A tyrosine in a loop, with both charged and hydrophobic residues for company, is the most distinctive feature of this site on an HTH iclR-type domain-containing protein from a Candidatus Aenigmatarchaeota archaeon.

The target sequence: MEKSKRPSFYKNTSENVLKIFDVLKKARDEDGSYLTVSEISRRSGLHRWTVSRTIDMYMSQFLDVVMPEELEHVGVKIKLVRLSDPGIKKDAVLRSIRIKI

The starting binder, a 119-residue nanobody: QVQLQESGGGLVQAGGSLRLSCAASGITYKIQYMAWYRQTPGKQRERIAIILSSGEAYYVDSVKGRFTISRDDAKNTMYLQMNSLIPEDTAVYYCNLFISSSDYSAFFWGRGTQVTVSS

Structure prediction before any mutation:
């Protein structure tokens, strides 16, 4: 039986994911809105860099992501994000983090 | 059915100004963003300004300080105020929007409006 390691790293990552999840869940339930990384940052209190990294590394399978810069002609990177399914539960997302960590 | 109607294009002398409008009708979904693009012959279409539902706006460097994007959500209309125009701004200008609901998301494009800046 292998020991679990580094609880503080896992705790911080899980906190970041939960903060982002709660923001996205509220917006999804309200009117199906996509949010920018900047708006998620504002609502969650997390820095934009942390939001973007957390989404990309730990949450992507649960999200619809639209990046208008894939039209390839602008100097501003905009990422629009929402939960892909309004029925996604936070427990499923947390379980996915444990597998990846 | 979503329809976009652009207006305000035309011929203007260098140093002049134009105000483009893009009115959207048939909107039953949330507009996530609105944007202006432009295209010159032989070049790829470029996004020059975008305005988010929050009111935040972003610009490419070549138009910063000269162009201002705005939106009127009550009218589902976007504007581009173009000041200090130069011949390099000559292009077809397209409005673009991204809309969504629980089960639907899509991009819509206008037909474009010609802006010609003479020296």
């Amino acid at each position: 039986m292998e020991k679990s390691k580094r609880p503080s790293f896992y705790k911080n990552t899980s906190e970041n994911v939960l903060k982002i999840f709660d923001v996205l869940k509220k917006a999804r339930d309200e009117d199906g809105s996509y949010l920018t990384v900047s708006e998620i940052s504002r609502r969650s209190g997390l820095h934009r860099w942390t939001v973007s990294r957390t989404i990309d590394m730990y949450m992507s399978q649960f999200l619809d992501v639209v990046m208008p810069e894939e039209l390839e002609h602008v100097g501003v990177k905009i990422k629009l994000v929402r939960l892909s399914d309004p029925g996604i539960k936070k427990d499923a997302v947390l379980r996915s983090i444990r597998i990846k960590i | 059915q979503v329809q976009l109607q652009e207006s305000g294009g035309g011929l203007v002398q260098a140093g002049g100004s134009l105000r483009l409008s893009c009115a959207a009708s048939g909107i039953t979904y949330k507009i996530q963003y609105m944007a202006w693009y432009r295209q010159t012959p032989g070049k790829q279409r470029e996004r020059i300004a975008i305005i988010l539902s929050s009111g935040e706006a972003y610009y490419v460097d070549s138009v910063k300080g000269r162009f201002t994007i705005s939106r009127d959500d009550a009218k589902n209309t976007m504007y581009l105020q173009m000041n200090s125009l130069i011949p390099e701004d000559t292009a077809v200008y397209y409005c673009n929007l991204f809309i969504s609901s629980s089960d639907y998301s899509a991009f819509f494009w206008g037909r474009g409006t010609q802006v010609t800046v003479s020296s």

Numbering runs sequentially along each chain, without an antibody scheme. Every structure and every effect on binding here is a computer's judgment of the interface, not a measurement. Each round makes substitutions in the template, the best design so far.

## Round 1: Glu56

Glutamate 56 to arginine: keep or toss? Either would do, as predicted binding is about the same, and the template stays. The binder has no reliable placement on the target before or after this CDR2 charge reversal, so there are no contacts to interpret.

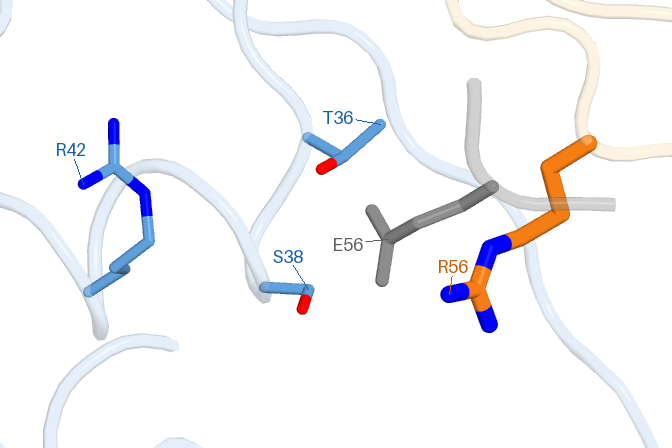
Glutamate 56 (gray) to arginine (orange), with the target's Thr36, Ser38 and Arg42 in blue. In every panel, a dashed line is a polar contact in that particular model; the description keeps to bonds found in a majority of the models.

## Round 2: Gln32

How does glutamine 32 to phenylalanine alter the interaction? It is predicted to diminish it, so glutamine stays. An aromatic ring replaces a polar amide in CDR1, but neither version docks convincingly, leaving the cause unclear.

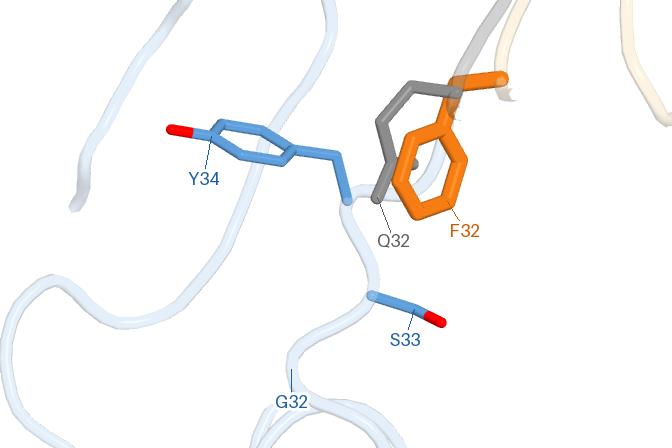
Glutamine 32 to phenylalanine, with the target's Gly32, Ser33 and Tyr34.

## Round 3: Ser102

What does serine 102 to leucine do to binding? It boosts predicted binding and enters the template. The binder now settles into a definite position, with Leu102 in CDR3 resting against the target's Asp31 and making a backbone hydrogen bond to the target's Arg28. The larger, nonpolar side chain may help seat the loop.

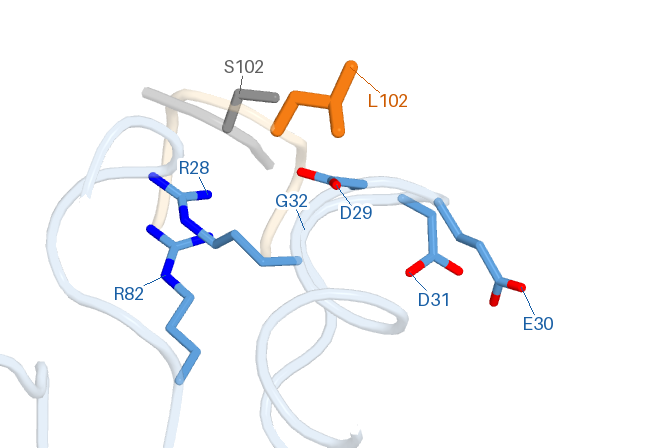
Serine 102 to leucine, with the target's Arg28, Asp31 and Arg82.

## Round 4: Lys30 and Ser105

How would you rate lysine 30 to threonine with serine 105 to alanine? Most likely harmful, by the prediction, and both are dropped. In the template, Lys30 forms a salt bridge with the target's Asp31 and a hydrogen bond to its Ser33, while Ser105 grazes the target's Tyr34 and Arg82. The variant has no dependable placement. Losing the charge is a plausible cause, but either substitution could be responsible.

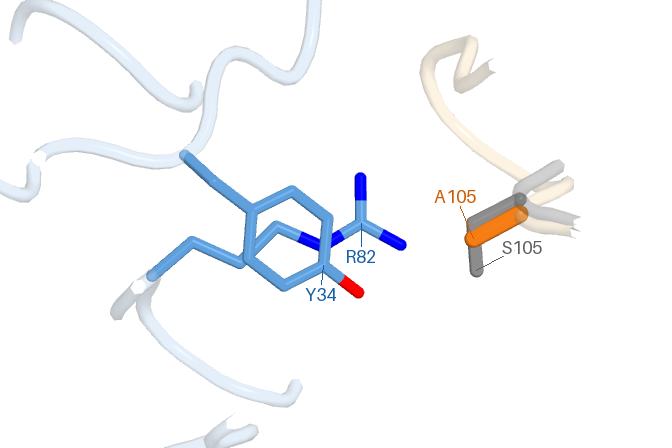
Serine 105 to alanine, with the target's Tyr34 and Arg82.

## Round 5: Tyr29 and Ile50

Tyrosine 29 to glycine with isoleucine 50 to threonine: keep or toss? Keep both; predicted binding improves. Position 29 has no lasting contact in either form, and Thr50 gives up isoleucine's packing against the target's Pro68 and Ile78.

Elsewhere, the binder's Gln32 stops packing against the target's Tyr34, but the binder's Tyr33, Phe98 and Phe107 gain contact with the target's Ile78, Leu80 and Pro68, respectively. Smaller side chains may let these rings settle onto the hydrophobic patch, though neither substitution can be credited alone.

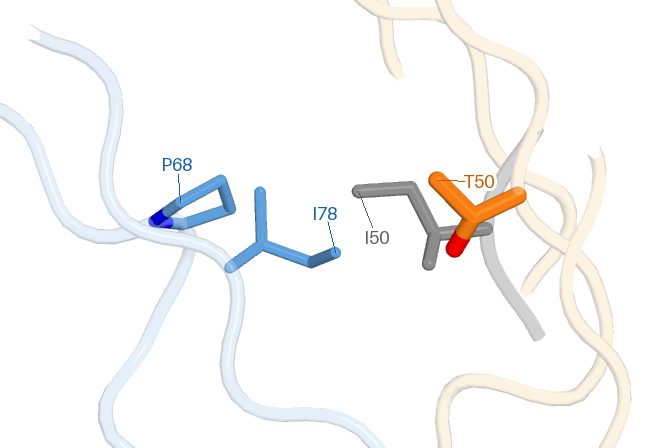
Isoleucine 50 to threonine, with the target's Pro68 and Ile78.

## Round 6: Ser101

How does serine 101 to tyrosine alter the interaction? The modelled interaction is diminished, and serine stays. Both residues make a backbone hydrogen bond to the target's Arg82, so the contacts do not explain the loss.

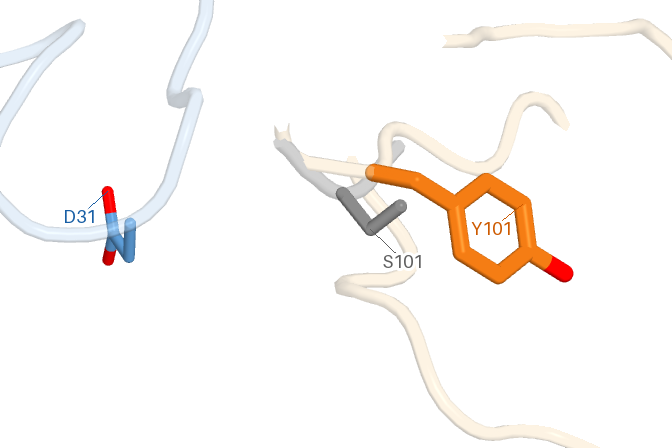
Serine 101 to tyrosine, with the target's Asp31.

## Round 7: Ser100 and Tyr104

What do serine 100 to glutamate and tyrosine 104 to proline do to binding? They erode predicted binding severely and are discarded. The template's Ser100 lies against the target's Tyr34 and hydrogen-bonds to the backbone of its Gly32, while the binder's Tyr104 brushes the target's Arg82. The variant cannot be placed reliably. Glutamate may be repelled by the target's nearby Asp31, or proline may distort CDR3.

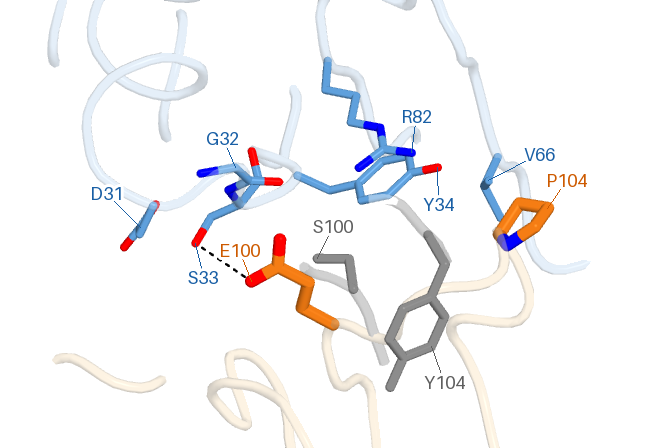
Serine 100 to glutamate and tyrosine 104 to proline, with the target's Gly32, Tyr34 and Arg82.

## Round 8: Ser105

How would you rate serine 105 to glutamate? Very harmful, according to the prediction, so serine stays. By now Ser105 both touches and hydrogen-bonds to the target's Tyr34, and with glutamate the binder loses its defined position. A long, charged side chain probably fits poorly beside that ring.

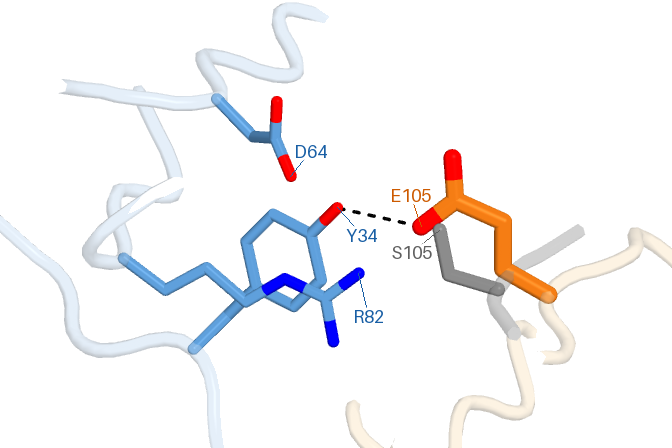
Serine 105 to glutamate, with the target's Tyr34, Asp64 and Arg82.

## Round 9: Lys30

Lysine 30 to aspartate: keep or toss? Toss; predicted binding worsens sharply. Lysine pairs with the target's Asp31, whereas the aspartate variant finds no convincing fit. The likely reason is that a salt bridge gives way to two repelling negative charges.

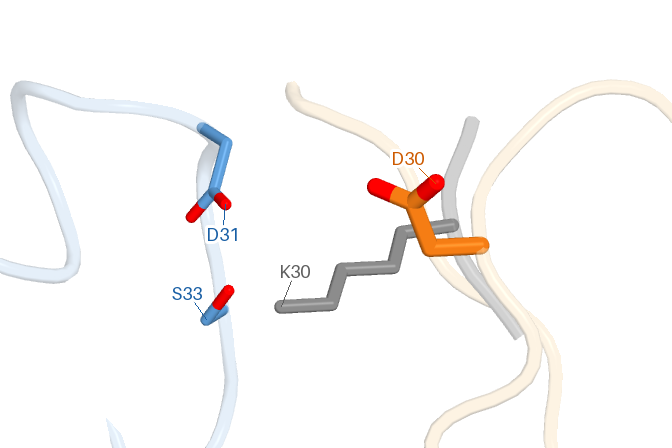
Lysine 30 to aspartate, with the target's Asp31 and Ser33.

## Round 10: Ser101

How does serine 101 to asparagine alter the interaction? It leaves the computed interaction essentially unaltered, and the template keeps serine. The backbone hydrogen bond to the target's Arg82 persists, as it does with tyrosine. The binder's Glu56 also comes near the target's like-charged Glu39, with no evident net cost.

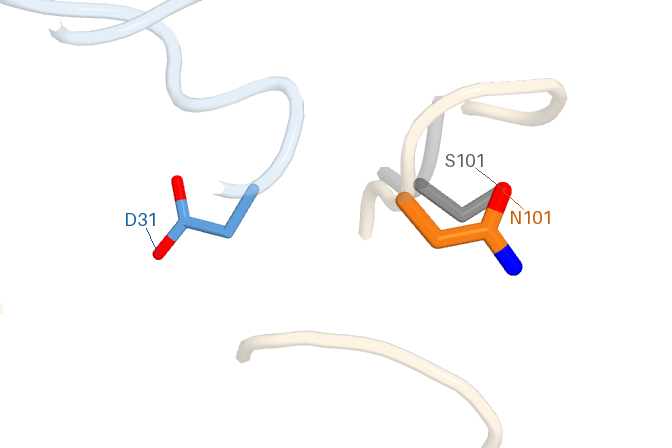
Serine 101 to asparagine, with the target's Asp31.

## Round 11: Leu52 and Phe107

What do leucine 52 to glutamine and phenylalanine 107 to tryptophan do to binding? They erode it in the prediction, and neither is kept. Gln52 packs against and hydrogen-bonds to the target's Thr36, which leucine only skims, and Trp107 retains phenylalanine's contacts with the target's Val66 and Pro68. However, the binder's Tyr37 and Tyr58 lose their packing against the target's Glu69 and Ile78, respectively. The local gain seems outweighed by a poorer fit elsewhere.

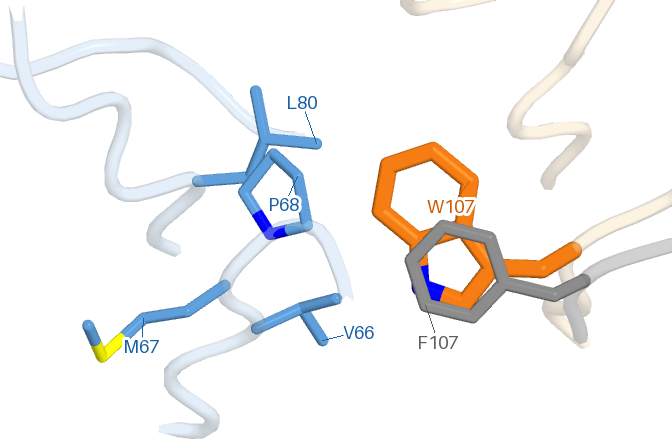
Phenylalanine 107 to tryptophan, with the target's Val66 and Pro68.

## Round 12: Ser100

How would you rate serine 100 to alanine? It is predicted to be beneficial and joins the template. Alanine gives up the hydrogen bond to the target's Gly32 backbone but still lies against its Tyr34, and the binder's Lys30 gains packing against the target's Asp31. A small nonpolar group apparently suits this spot, perhaps because burying a hydroxyl costs more than its hydrogen bond repays.

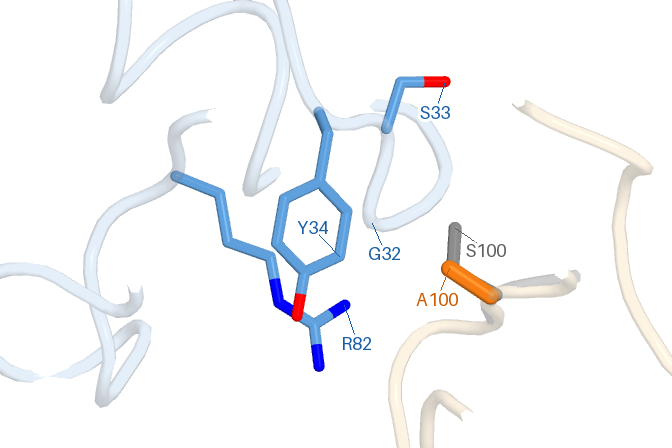
Serine 100 to alanine, with the target's Gly32 and Tyr34.

## Round 13: Tyr33

Tyrosine 33 to tryptophan: keep or toss? Toss; binding is expected to worsen. The larger ring still meets the target's Pro68 and Leu80 but trades Ile78 for Val66. In the binder's framework, Tyr37 loses its hydrogen bond to the target's Glu69 backbone, Arg45 loses its salt bridge to that residue, and Gln44 leaves the target's Leu71. The added bulk may tilt the framework away.

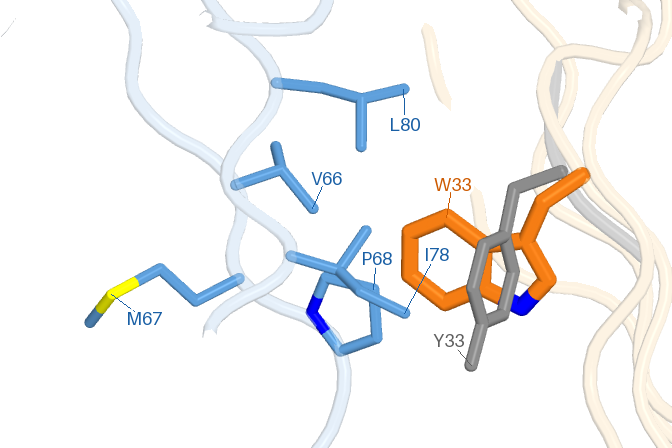
Tyrosine 33 to tryptophan, with the target's Val66, Pro68, Ile78 and Leu80.

## Round 14: Lys30 and Tyr33

How do lysine 30 to tyrosine and tyrosine 33 to phenylalanine alter the interaction? The predicted interaction is diminished, and the template stands. Tyr30 loses lysine's salt bridge and packing with the target's Asp31, while Phe33 holds the target's Pro68 and Leu80 but not Ile78. The binder's Arg47 gains contact with that proline, yet its Tyr37 and Gln44 let go of the target's Glu69 and Leu71, respectively. Both substitutions may contribute.

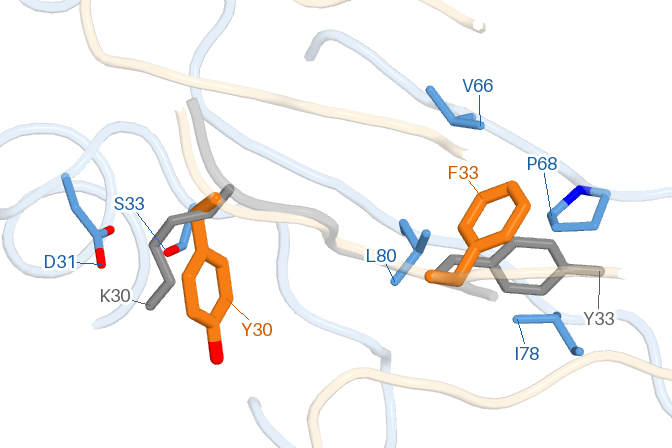
Tyrosine 33 to phenylalanine and lysine 30 to tyrosine, with the target's Asp31, Pro68, Ile78 and Leu80.

## Round 15: Ala57 and Tyr104

What do alanine 57 to threonine and tyrosine 104 to threonine do to binding? They boost modelled binding, and both are carried forward. Position 57 has no persistent target contact either way, position 104 still just brushes the target's Arg82, and the binder's Lys30 loses its packing against the target's Asp31 while keeping the salt bridge. These contacts do not account for the gain.

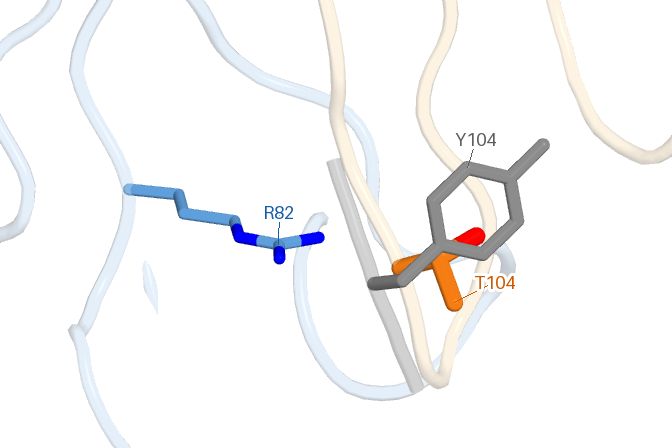
Tyrosine 104 to threonine, with the target's Arg82.

## Round 16: Tyr33 and Leu102

How would you rate tyrosine 33 to phenylalanine with leucine 102 to lysine? Harmful, the prediction suggests, so both are dropped. Lys102 preserves leucine's contacts with the target's Arg28 and Asp31, but Phe33 keeps only the target's Pro68, losing Ile78 and Leu80. That points toward position 33, although phenylalanine is not tested alone.

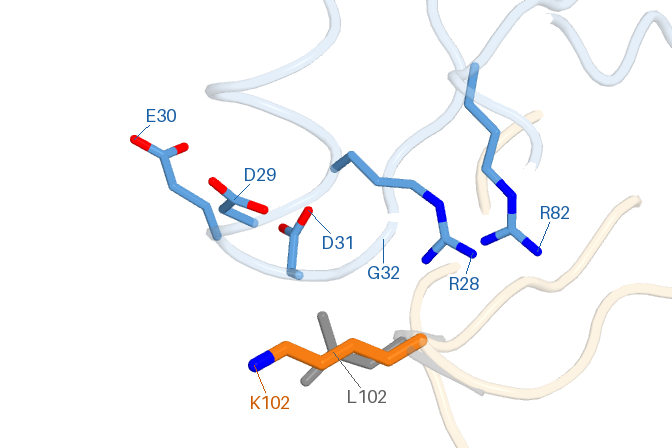
Leucine 102 to lysine, with the target's Arg28 and Asp31.

## Round 17: Leu102 and Ser105

Leucine 102 to isoleucine with serine 105 to leucine: keep or toss? Toss; predicted binding is far worse. The template's Leu102 engages the target's Arg28 and Asp31, and Ser105 hydrogen-bonds to the target's Tyr34, but the variant has no trustworthy placement. Leucine at 105 adds bulk and cannot make serine's side-chain hydrogen bond, though isoleucine's branching near the backbone could also unsettle the loop.

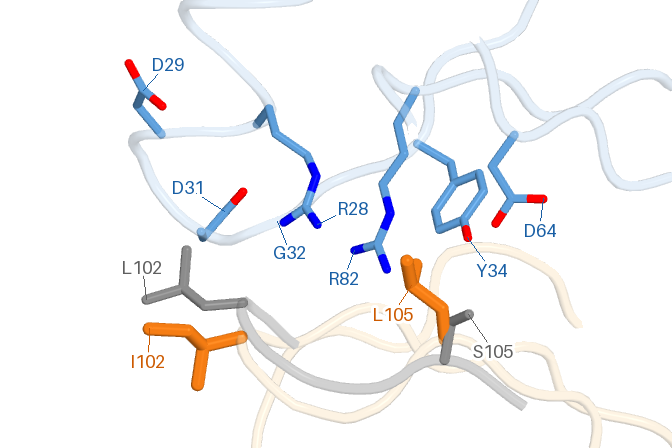
Leucine 102 to isoleucine and serine 105 to leucine, laid onto the template's pose, with the target's Arg28, Asp31 and Tyr34.

## The resulting design

The best design overall comes from round 15: QVQLQESGGGLVQAGGSLRLSCAASGITGKIQYMAWYRQTPGKQRERIATILSSGETYYVDSVKGRFTISRDDAKNTMYLQMNSLIPEDTAVYYCNLFIASLDTSAFFWGRGTQVTVSS

It carries tyrosine 29 to glycine, isoleucine 50 to threonine, alanine 57 to threonine, serine 100 to alanine, serine 102 to leucine and tyrosine 104 to threonine. Its predicted binding is far better than the starting design's, with moderate confidence in the interface.

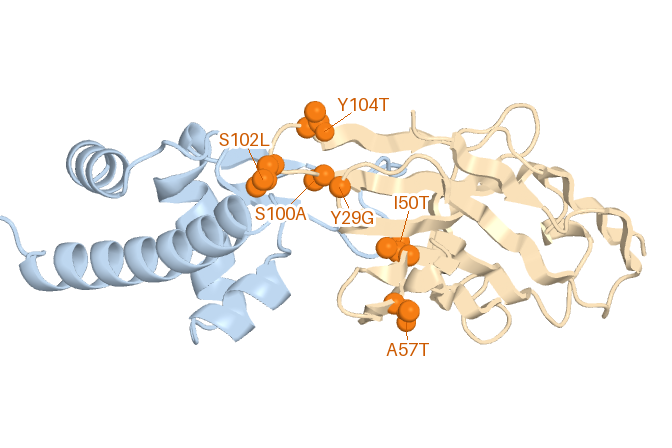
The final complex, with the target pale blue, the binder pale orange and the substituted side chains as orange spheres.

## What this target wants

Around the target's Asp31 and Tyr34, the predictions favor a binder with a positive Lys30 and a nonpolar Leu102 at the aspartate, and a small Ala100 and a hydrogen-bonding Ser105 at the tyrosine. The binder's Gln32 bonds to that tyrosine's backbone, while positions 101 and 102 make backbone hydrogen bonds to the target's Arg82 and Arg28.

Over the target's hydrophobic Val66, Pro68, Val76, Ile78 and Leu80, they favor the binder's aromatic Tyr33, Tyr58, Phe98 and Phe107, with Thr50 also touching the patch in the final model. The binder's framework residues Tyr37, Arg45, Arg47 and Trp109 gather around the target's Glu69, and Gln44 meets the target's Leu71.

The predictions argue against acidic residues at binder positions 30 and 105, tryptophan at 33, and the aromatic rings tried at 32 and 101. Every variant that replaces the binder's Lys30, Tyr33 or Ser105, alone or in a pair, is predicted to bind worse, which favors leaving those three in place.